# Designing a minibinder against dihydroneopterin aldolase

How does a small helical protein grip a surface where aromatic rings, acidic side chains and exposed loop backbone lie side by side? Rings offer nonpolar surface, but covering their polar neighbours means paying for lost contact with water. This is the problem posed by a site on bacterial 7,8-dihydroneopterin aldolase, an enzyme of folate synthesis.

Target sequence: MGIIRLNNMNFYGYHGVYEFEKEQGTNFEIDLELFTDLTKSSASDNIEDTINYEDVYELVKKVFGSKSYFLLEKLANSICRSIFKEYKIEKLIIRVRKIDAPIDGKLDSVEIQLSRKKSDYV

Starting binder, 67 residues: SAHERMMRLIERIIRMLEEFLRRNAGNGSAYGKIKLARRLLRFFERKRDEGKSAAALEIEKAFRLLQ

In silico complex, binder last:
């Protein structure tokens, strides 16, 4: 019914397959789209009837920093799993960007996108 | 020994990376290569200083960059 977006969350992290990535780190950017029914909260104006996006940000930050992941999609999937565990959400879309990926070339980032439903995790 | 060969290889890679960086100083078209070369140099210098082996993955990355 509605979408809550957390756009371009920035974190410094140590994710990657190369040892130098795990030692040196780089910047990551995360977009998150929470597909949820906003009918009640839009009518009531009560924060108890919606998903507190501040809490979602903190959960993303916690999972992001919990360990070093080899693959962007594994990191992204772990974030989705944690969100579905804590919130009643129909669908998630997540994008994770690694800035300064160790590629012999000039590009802004490497990005992966996942689309997930709660049933993907049970 | 395999360890001695590894240390000699790391020393050679460091010299190649240093020369690459000197020859490409100020070369904007090599921006991505220069950034990666600096990251690899820091990594291999640490391995040399600690007397530790480098994994094949990092060695292969360095040689691919330097071609």
């Amino acid at each position: 019914m509605g979408i809550i977006r957390l756009n371009n969350m920035n974190f410094y992290g140590y994710h990657g397959v190369y040892e130098f990535e795990k030692e040196q780190g780089t910047n990551f950017e995360i977009d998150l789209e929470l597909f949820t029914d906003l009918t009640k909260s839009s009518a009531s104006d009560n924060i108890e009837d919606t998903i507190n996006y501040e809490d979602v940000y903190e959960l993303v930050k916690k999972v992001f920093g919990s360990k070093s992941y080899f693959l962007l999609e594994k990191l992204a999937n772990s974030i989705c799993r944690s969100i579905f565990k804590e919130y009643k959400i129909e669908k998630l879309i997540i994008r994770v960007r690694k800035i300064d990926a160790p590629i012999d070339g000039k590009l802004d980032s490497v990005e992966i996108q996942l689309s997930r439903k709660k049933s993907d995790y049970v | 020994s395999a360890h001695e060969r590894m240390m000699r290889l790391i020393e050679r890679i460091i010299r190649m990376l240093e020369e690459f960086l000197r020859r490409n100083a100020g070369n904007g078209s090599a921006y991505g290569k220069i950034k990666l070369a600096r990251r690899l140099l820091r990594f291999f210098e640490r391995k040399r200083d600690e007397g530790k082996s480098a994994a094949a993955l990092e060695i292969e990355k360095a040689f691919r960059l330097l071609q």

All structures and binding effects here are predictions, not measurements, and may be mistaken. The starting binder has no reliably modelled position on the target. Each candidate is made from, and compared with, the best design so far.

## 1. Arginine in place of Leu57

Arginine in place of Leu57, in binder helix 3, leaves predicted binding unchanged. A nonpolar side chain becomes charged, but neither version docks convincingly, so the starting design stays.

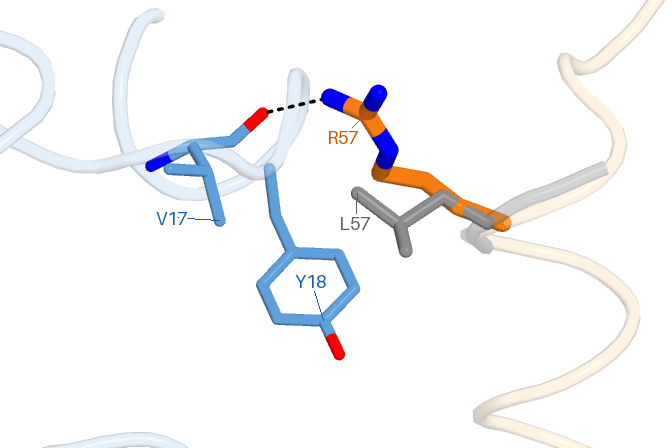
Arginine (orange) in place of Leu57 (gray), with target Val17 and Tyr18 in blue. In every panel, a dashed line is a polar contact in that particular model; only those that persist from model to model count as bonds in the text.

## 2. Glutamine in place of Arg39

With glutamine in place of Arg39, in binder helix 2, predicted binding is weaker. Losing a positive charge might matter against an acidic site, though there are no dependable contacts to support this. Arg39 stays.

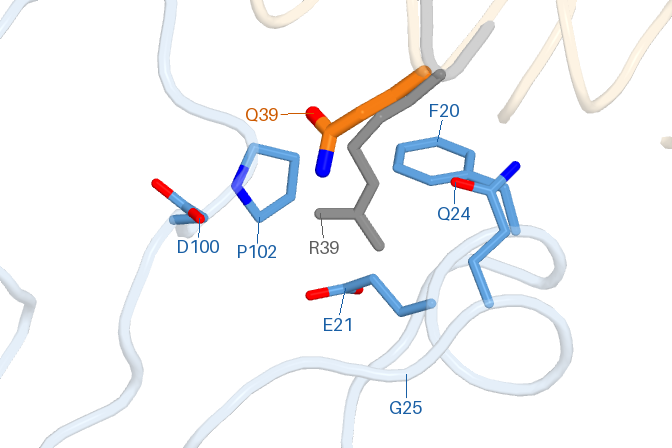
Glutamine in place of Arg39, with target residues including Phe20, Gln24, Gly25 and Asp100.

## 3. Histidine in place of Leu65

Histidine in place of Leu65, in helix 3, reduces predicted binding. The new side chain is more polar, but the docking remains too uncertain to explain the loss. Leucine is retained.

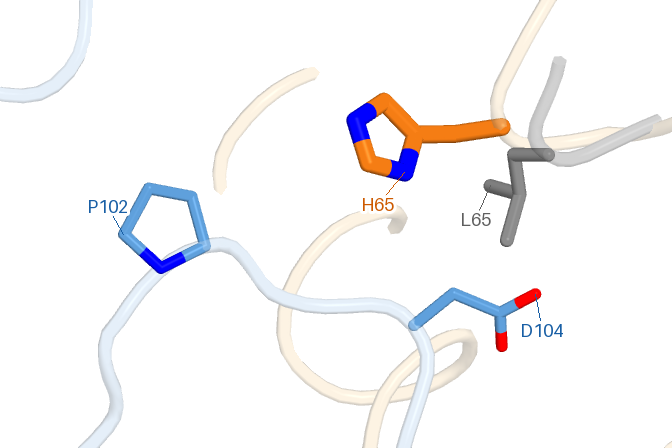
Histidine in place of Leu65, with target Pro102 and Asp104.

## 4. Aspartate in place of Phe43

Aspartate in place of Phe43, in helix 2, is predicted to destabilize the complex. Neither version has a trustworthy placement, so the lost ring and the added charge are both possible causes. The mutation is dropped.

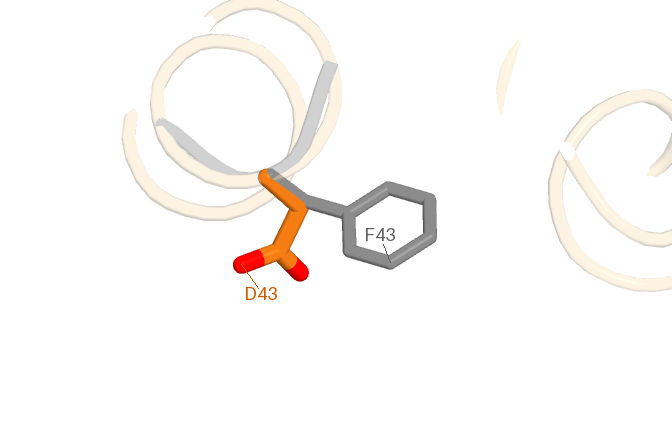
Aspartate in place of Phe43, with the old binder laid onto the new pose and no target residue near enough to draw.

## 5. Alanine in place of Leu57

Alanine in place of Leu57 makes no appreciable difference to predicted binding. The binder still lacks a settled position, and shortening this side chain matters as little as charging it. Leu57 stays.

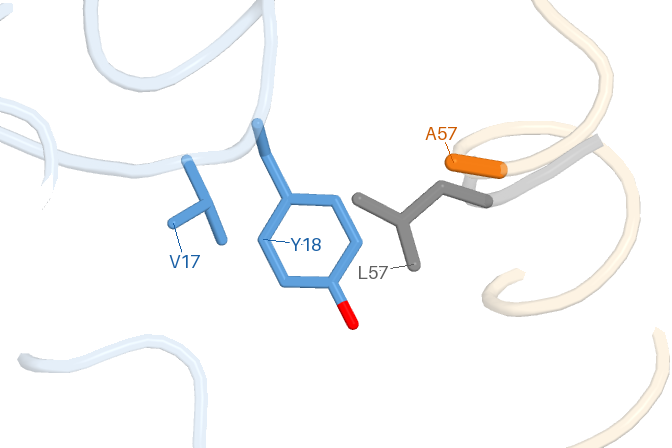
Alanine in place of Leu57, with target Val17 and Tyr18.

## 6. Aspartate in place of Glu58

With aspartate in place of Glu58, in helix 3, predicted binding is improved, and a well-defined complex appears for the first time. Asp58 rests against target Tyr18 and Glu19 and hydrogen-bonds to the backbone of Glu19 and Phe20.

These last residues begin a target helix, where free backbone NH groups commonly welcome a carboxylate. That fit plausibly outweighs repulsion from the nearby Glu19 side chain. Asp58 is carried forward.

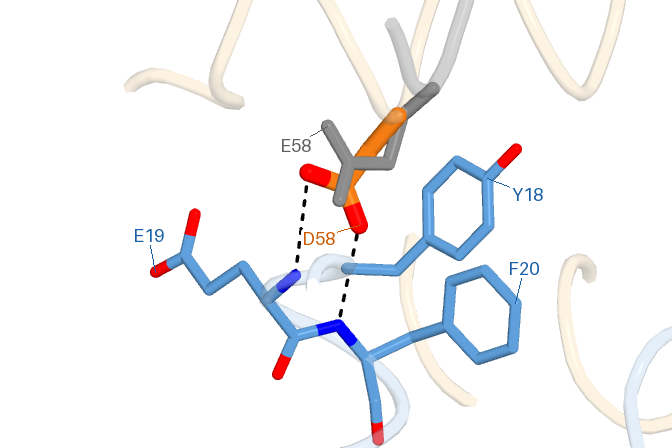
Aspartate in place of Glu58, with target Tyr18, Glu19 and Phe20.

## 7. Leucine in place of Lys61

Leucine in place of Lys61, in helix 3, is predicted to stabilize the complex. Lysine touches target Tyr18 and Pro102 and hydrogen-bonds to the Pro102 backbone. Leucine gives up Pro102 and lies against Tyr18 and Phe20, whose rings probably suit a nonpolar partner.

Elsewhere, binder Arg39 gains a hydrogen bond to the target's Gly25 backbone, binder Arg64 bonds to Tyr18, and binder Leu65 meets Asp104. The benefit may therefore be spread across the interface. Leu61 is kept.

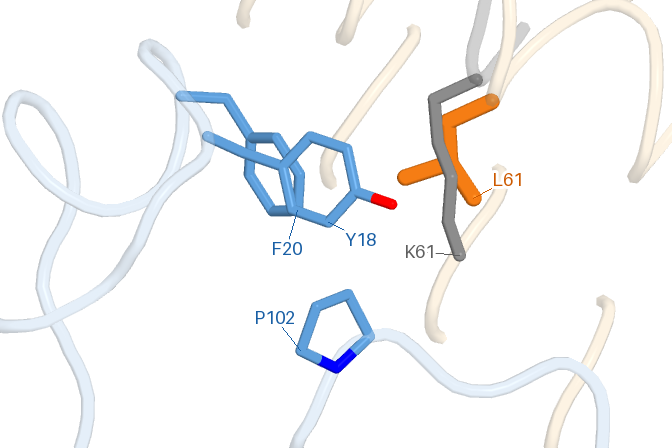
Leucine in place of Lys61, with target Tyr18, Phe20 and Pro102.

## 8. Tyrosine in place of Phe43

Tyrosine in place of Phe43 strengthens predicted binding. Either ring sits against target Glu19, Phe20 and Glu23, but the hydroxyl adds a hydrogen bond to Glu19. The close approach between that glutamate's charge and binder Asp58 also disappears, suggesting that tyrosine holds the acids apart. Tyr43 joins the best design so far.

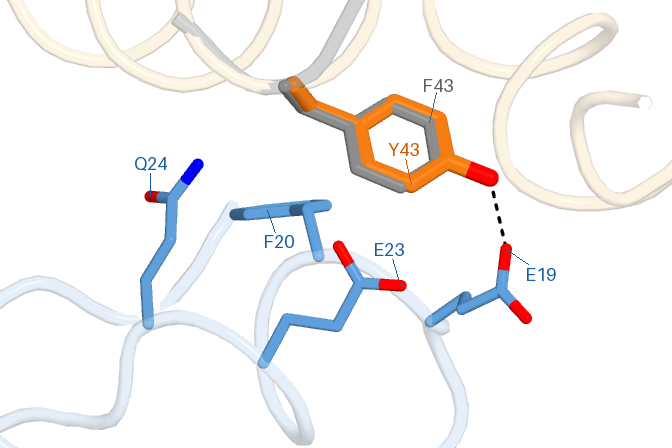
Tyrosine in place of Phe43, with target Glu19, Phe20, Glu23 and Gln24.

## 9. Isoleucine in place of Arg42

With isoleucine in place of Arg42, in helix 2, predicted binding is unchanged. Arginine leans on target Gln24, whereas isoleucine only grazes it, so this contact seems to contribute little. Arg42 remains.

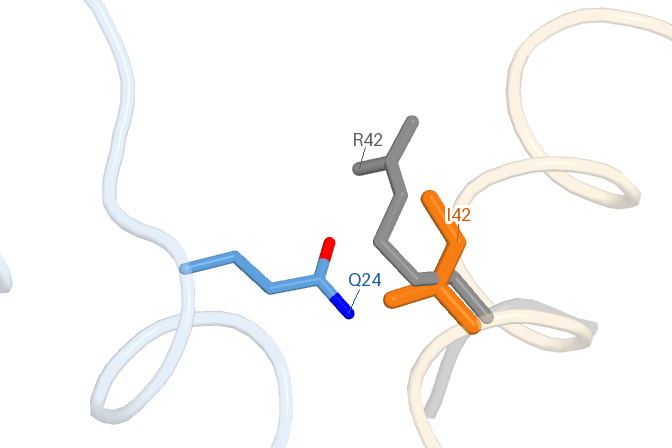
Isoleucine in place of Arg42, with target Gln24.

## 10. Glutamate in place of Asp58

Glutamate in place of Asp58 greatly reduces predicted binding. It preserves the backbone hydrogen bonds to target Glu19 and Phe20 and even adds packing against Phe20. However, its charge lies close to Glu19, and binder Leu36 loses touch with Phe20. The extra methylene may allow the same bonds only at a cost to the surrounding fit. Asp58 stays.

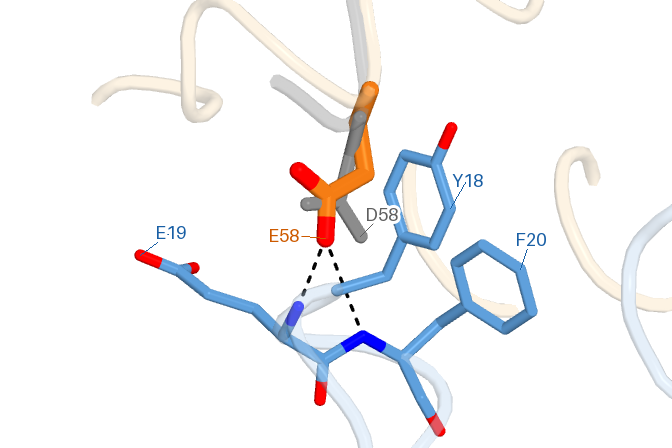
Glutamate in place of Asp58, with target Tyr18, Glu19 and Phe20.

## 11. Histidine in place of Gly32, proline in place of Ser53

Histidine in place of Gly32, in helix 2, together with proline in place of Ser53, in a loop, leaves predicted binding about the same. Glycine only brushes target Ile103 and Gly105, while histidine lies along Asp104, Gly105 and Lys106. Proline loses serine's faint contact with target Glu19.

Binder Leu36 also parts from target Phe20, and binder Arg39 loses a hydrogen bond to Gln24. Gains and losses may cancel, and neither mutation is kept.

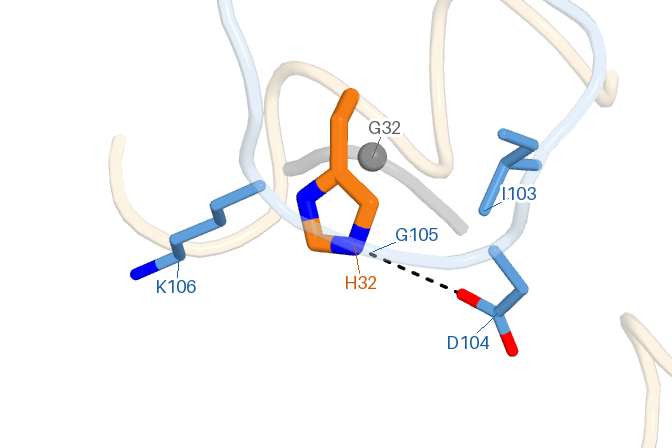
Histidine in place of Gly32, with target Ile103, Asp104, Gly105 and Lys106.

## 12. Arginine in place of Asp58

Arginine in place of Asp58 is predicted to destabilize the complex severely, and the binder no longer docks reliably. Arginine is long and cannot accept hydrogen bonds from the backbone of target Glu19 and Phe20, which probably outweighs any attraction to nearby acids. Aspartate is retained.

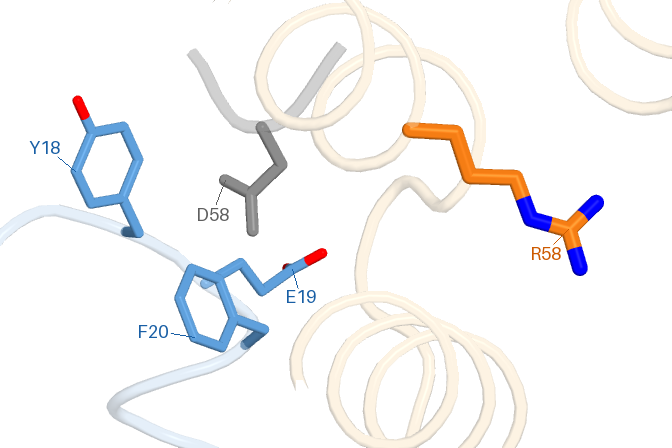
Arginine in place of Asp58, laid onto the earlier design's pose, with target Tyr18, Glu19 and Phe20.

## 13. Glutamate in place of Arg39, phenylalanine in place of Asp58

With glutamate in place of Arg39 and phenylalanine in place of Asp58, predicted binding is far weaker, and no dependable placement remains. In the best design so far, Arg39 lies against target Phe20 and hydrogen-bonds to Gln24 and the backbone of Gly25 and Asp100.

Glutamate cannot donate to backbone carbonyls as arginine does, and phenylalanine cannot accept aspartate's hydrogen bonds. Either or both could cause the loss, and both are discarded.

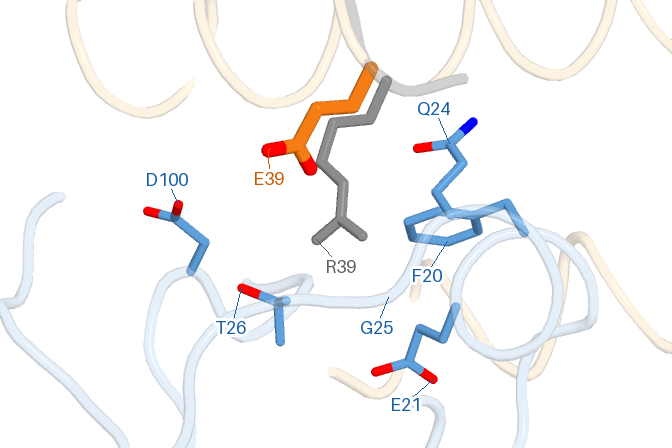
Glutamate in place of Arg39, laid onto the earlier design's pose, with target residues including Phe20, Gln24, Gly25 and Asp100.

## 14. Histidine in place of Gly32, arginine in place of Ile34

Histidine in place of Gly32 and arginine in place of Ile34, both in helix 2, improve predicted binding. Where glycine hardly reaches the target, histidine contacts target Lys106. Position 34 makes no lasting contact before or after.

The contacts do not fully explain the gain. Histidine brings no net benefit alongside Pro53, and neither mutation is tested alone, so the credit belongs to the pair. Both are carried forward.

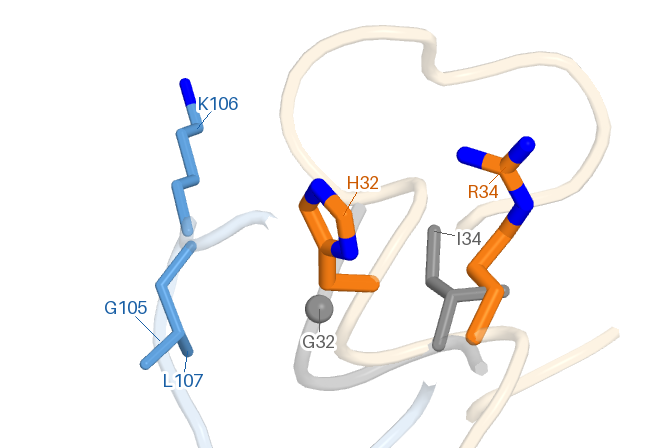
Histidine in place of Gly32 and arginine in place of Ile34, with target Gly105, Lys106 and Leu107.

## 15. Phenylalanine in place of Tyr43

Phenylalanine in place of Tyr43 weakens predicted binding. The ring still meets target Glu19, Phe20 and Glu23, but its hydrogen bond is gone and Glu19 again lies close to the charge of binder Asp58. Binder Ala55 trades packing against Glu19 for a backbone hydrogen bond to it, apparently too little compensation. This supports the proposed role of the hydroxyl, and Tyr43 stays.

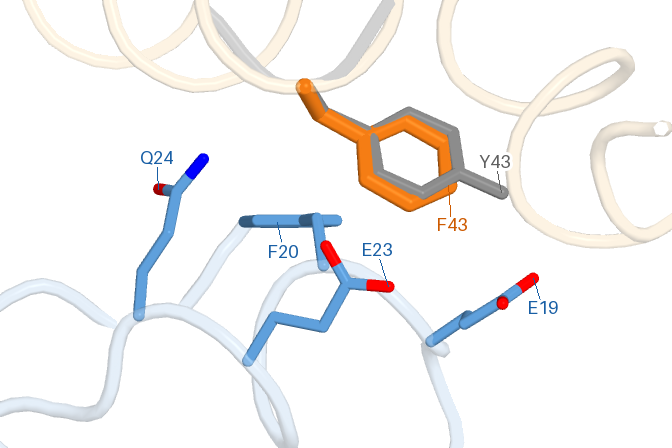
Phenylalanine in place of Tyr43, with target Glu19, Phe20, Glu23 and Gln24.

## 16. Alanine in place of Glu4

Alanine in place of Glu4, in helix 1, leaves predicted binding unchanged. Neither side chain has a persistent contact with the target, which fits the result. Glu4 is retained.

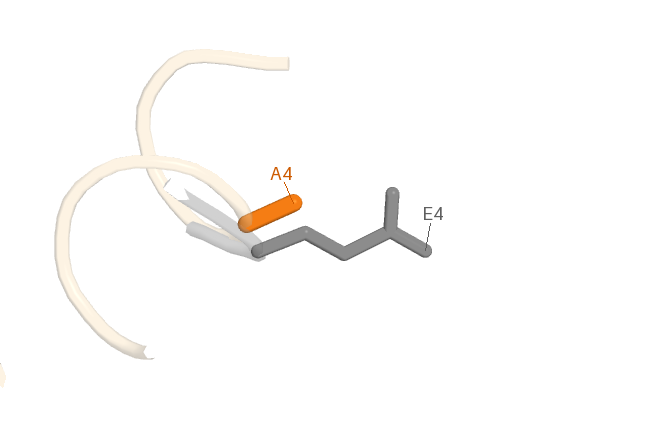
Alanine in place of Glu4, with no target residue near enough to draw.

## What this target wants from a binder

The best design overall is candidate 14, carrying His32, Arg34, Tyr43, Asp58 and Leu61. Its interface is modelled with confidence, and its predicted binding is far stronger than at the start.

Final sequence: SAHERMMRLIERIIRMLEEFLRRNAGNGSAYHKRKLARRLLRYFERKRDEGKSAAALDIELAFRLLQ

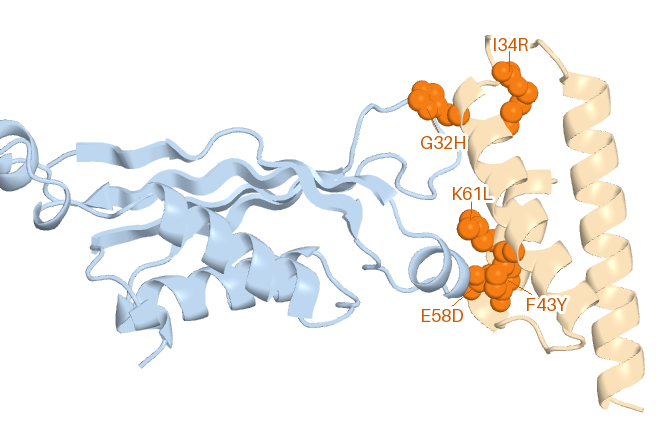
The final complex, with the target pale blue, the binder pale orange and side chains that differ from the start as orange spheres.

The predictions favor an interface built on binder helices 2 and 3. They call for a short carboxylate at 58 to meet the backbone of target Glu19 and Phe20, a nonpolar side chain at 61 against Tyr18 and Phe20, and a ring with a hydroxyl at 43 to engage Glu19. They also favor arginine at 39, a long donor that reaches the target's loop backbone, and His32 and Arg34 as a pair.

Around these, modelled salt bridges join binder Lys33 to target Asp104, Lys35 to Asp100, and Lys47 to Glu19 and Glu23, though no candidate tests them. Binder positions 4 and 42 tolerate the mutations tried.

The predictions disfavor lengthening Asp58 or reversing its charge, removing the Tyr43 hydroxyl, and replacing Arg39. On the starting design, they also disfavor aspartate at 43 and histidine at 65.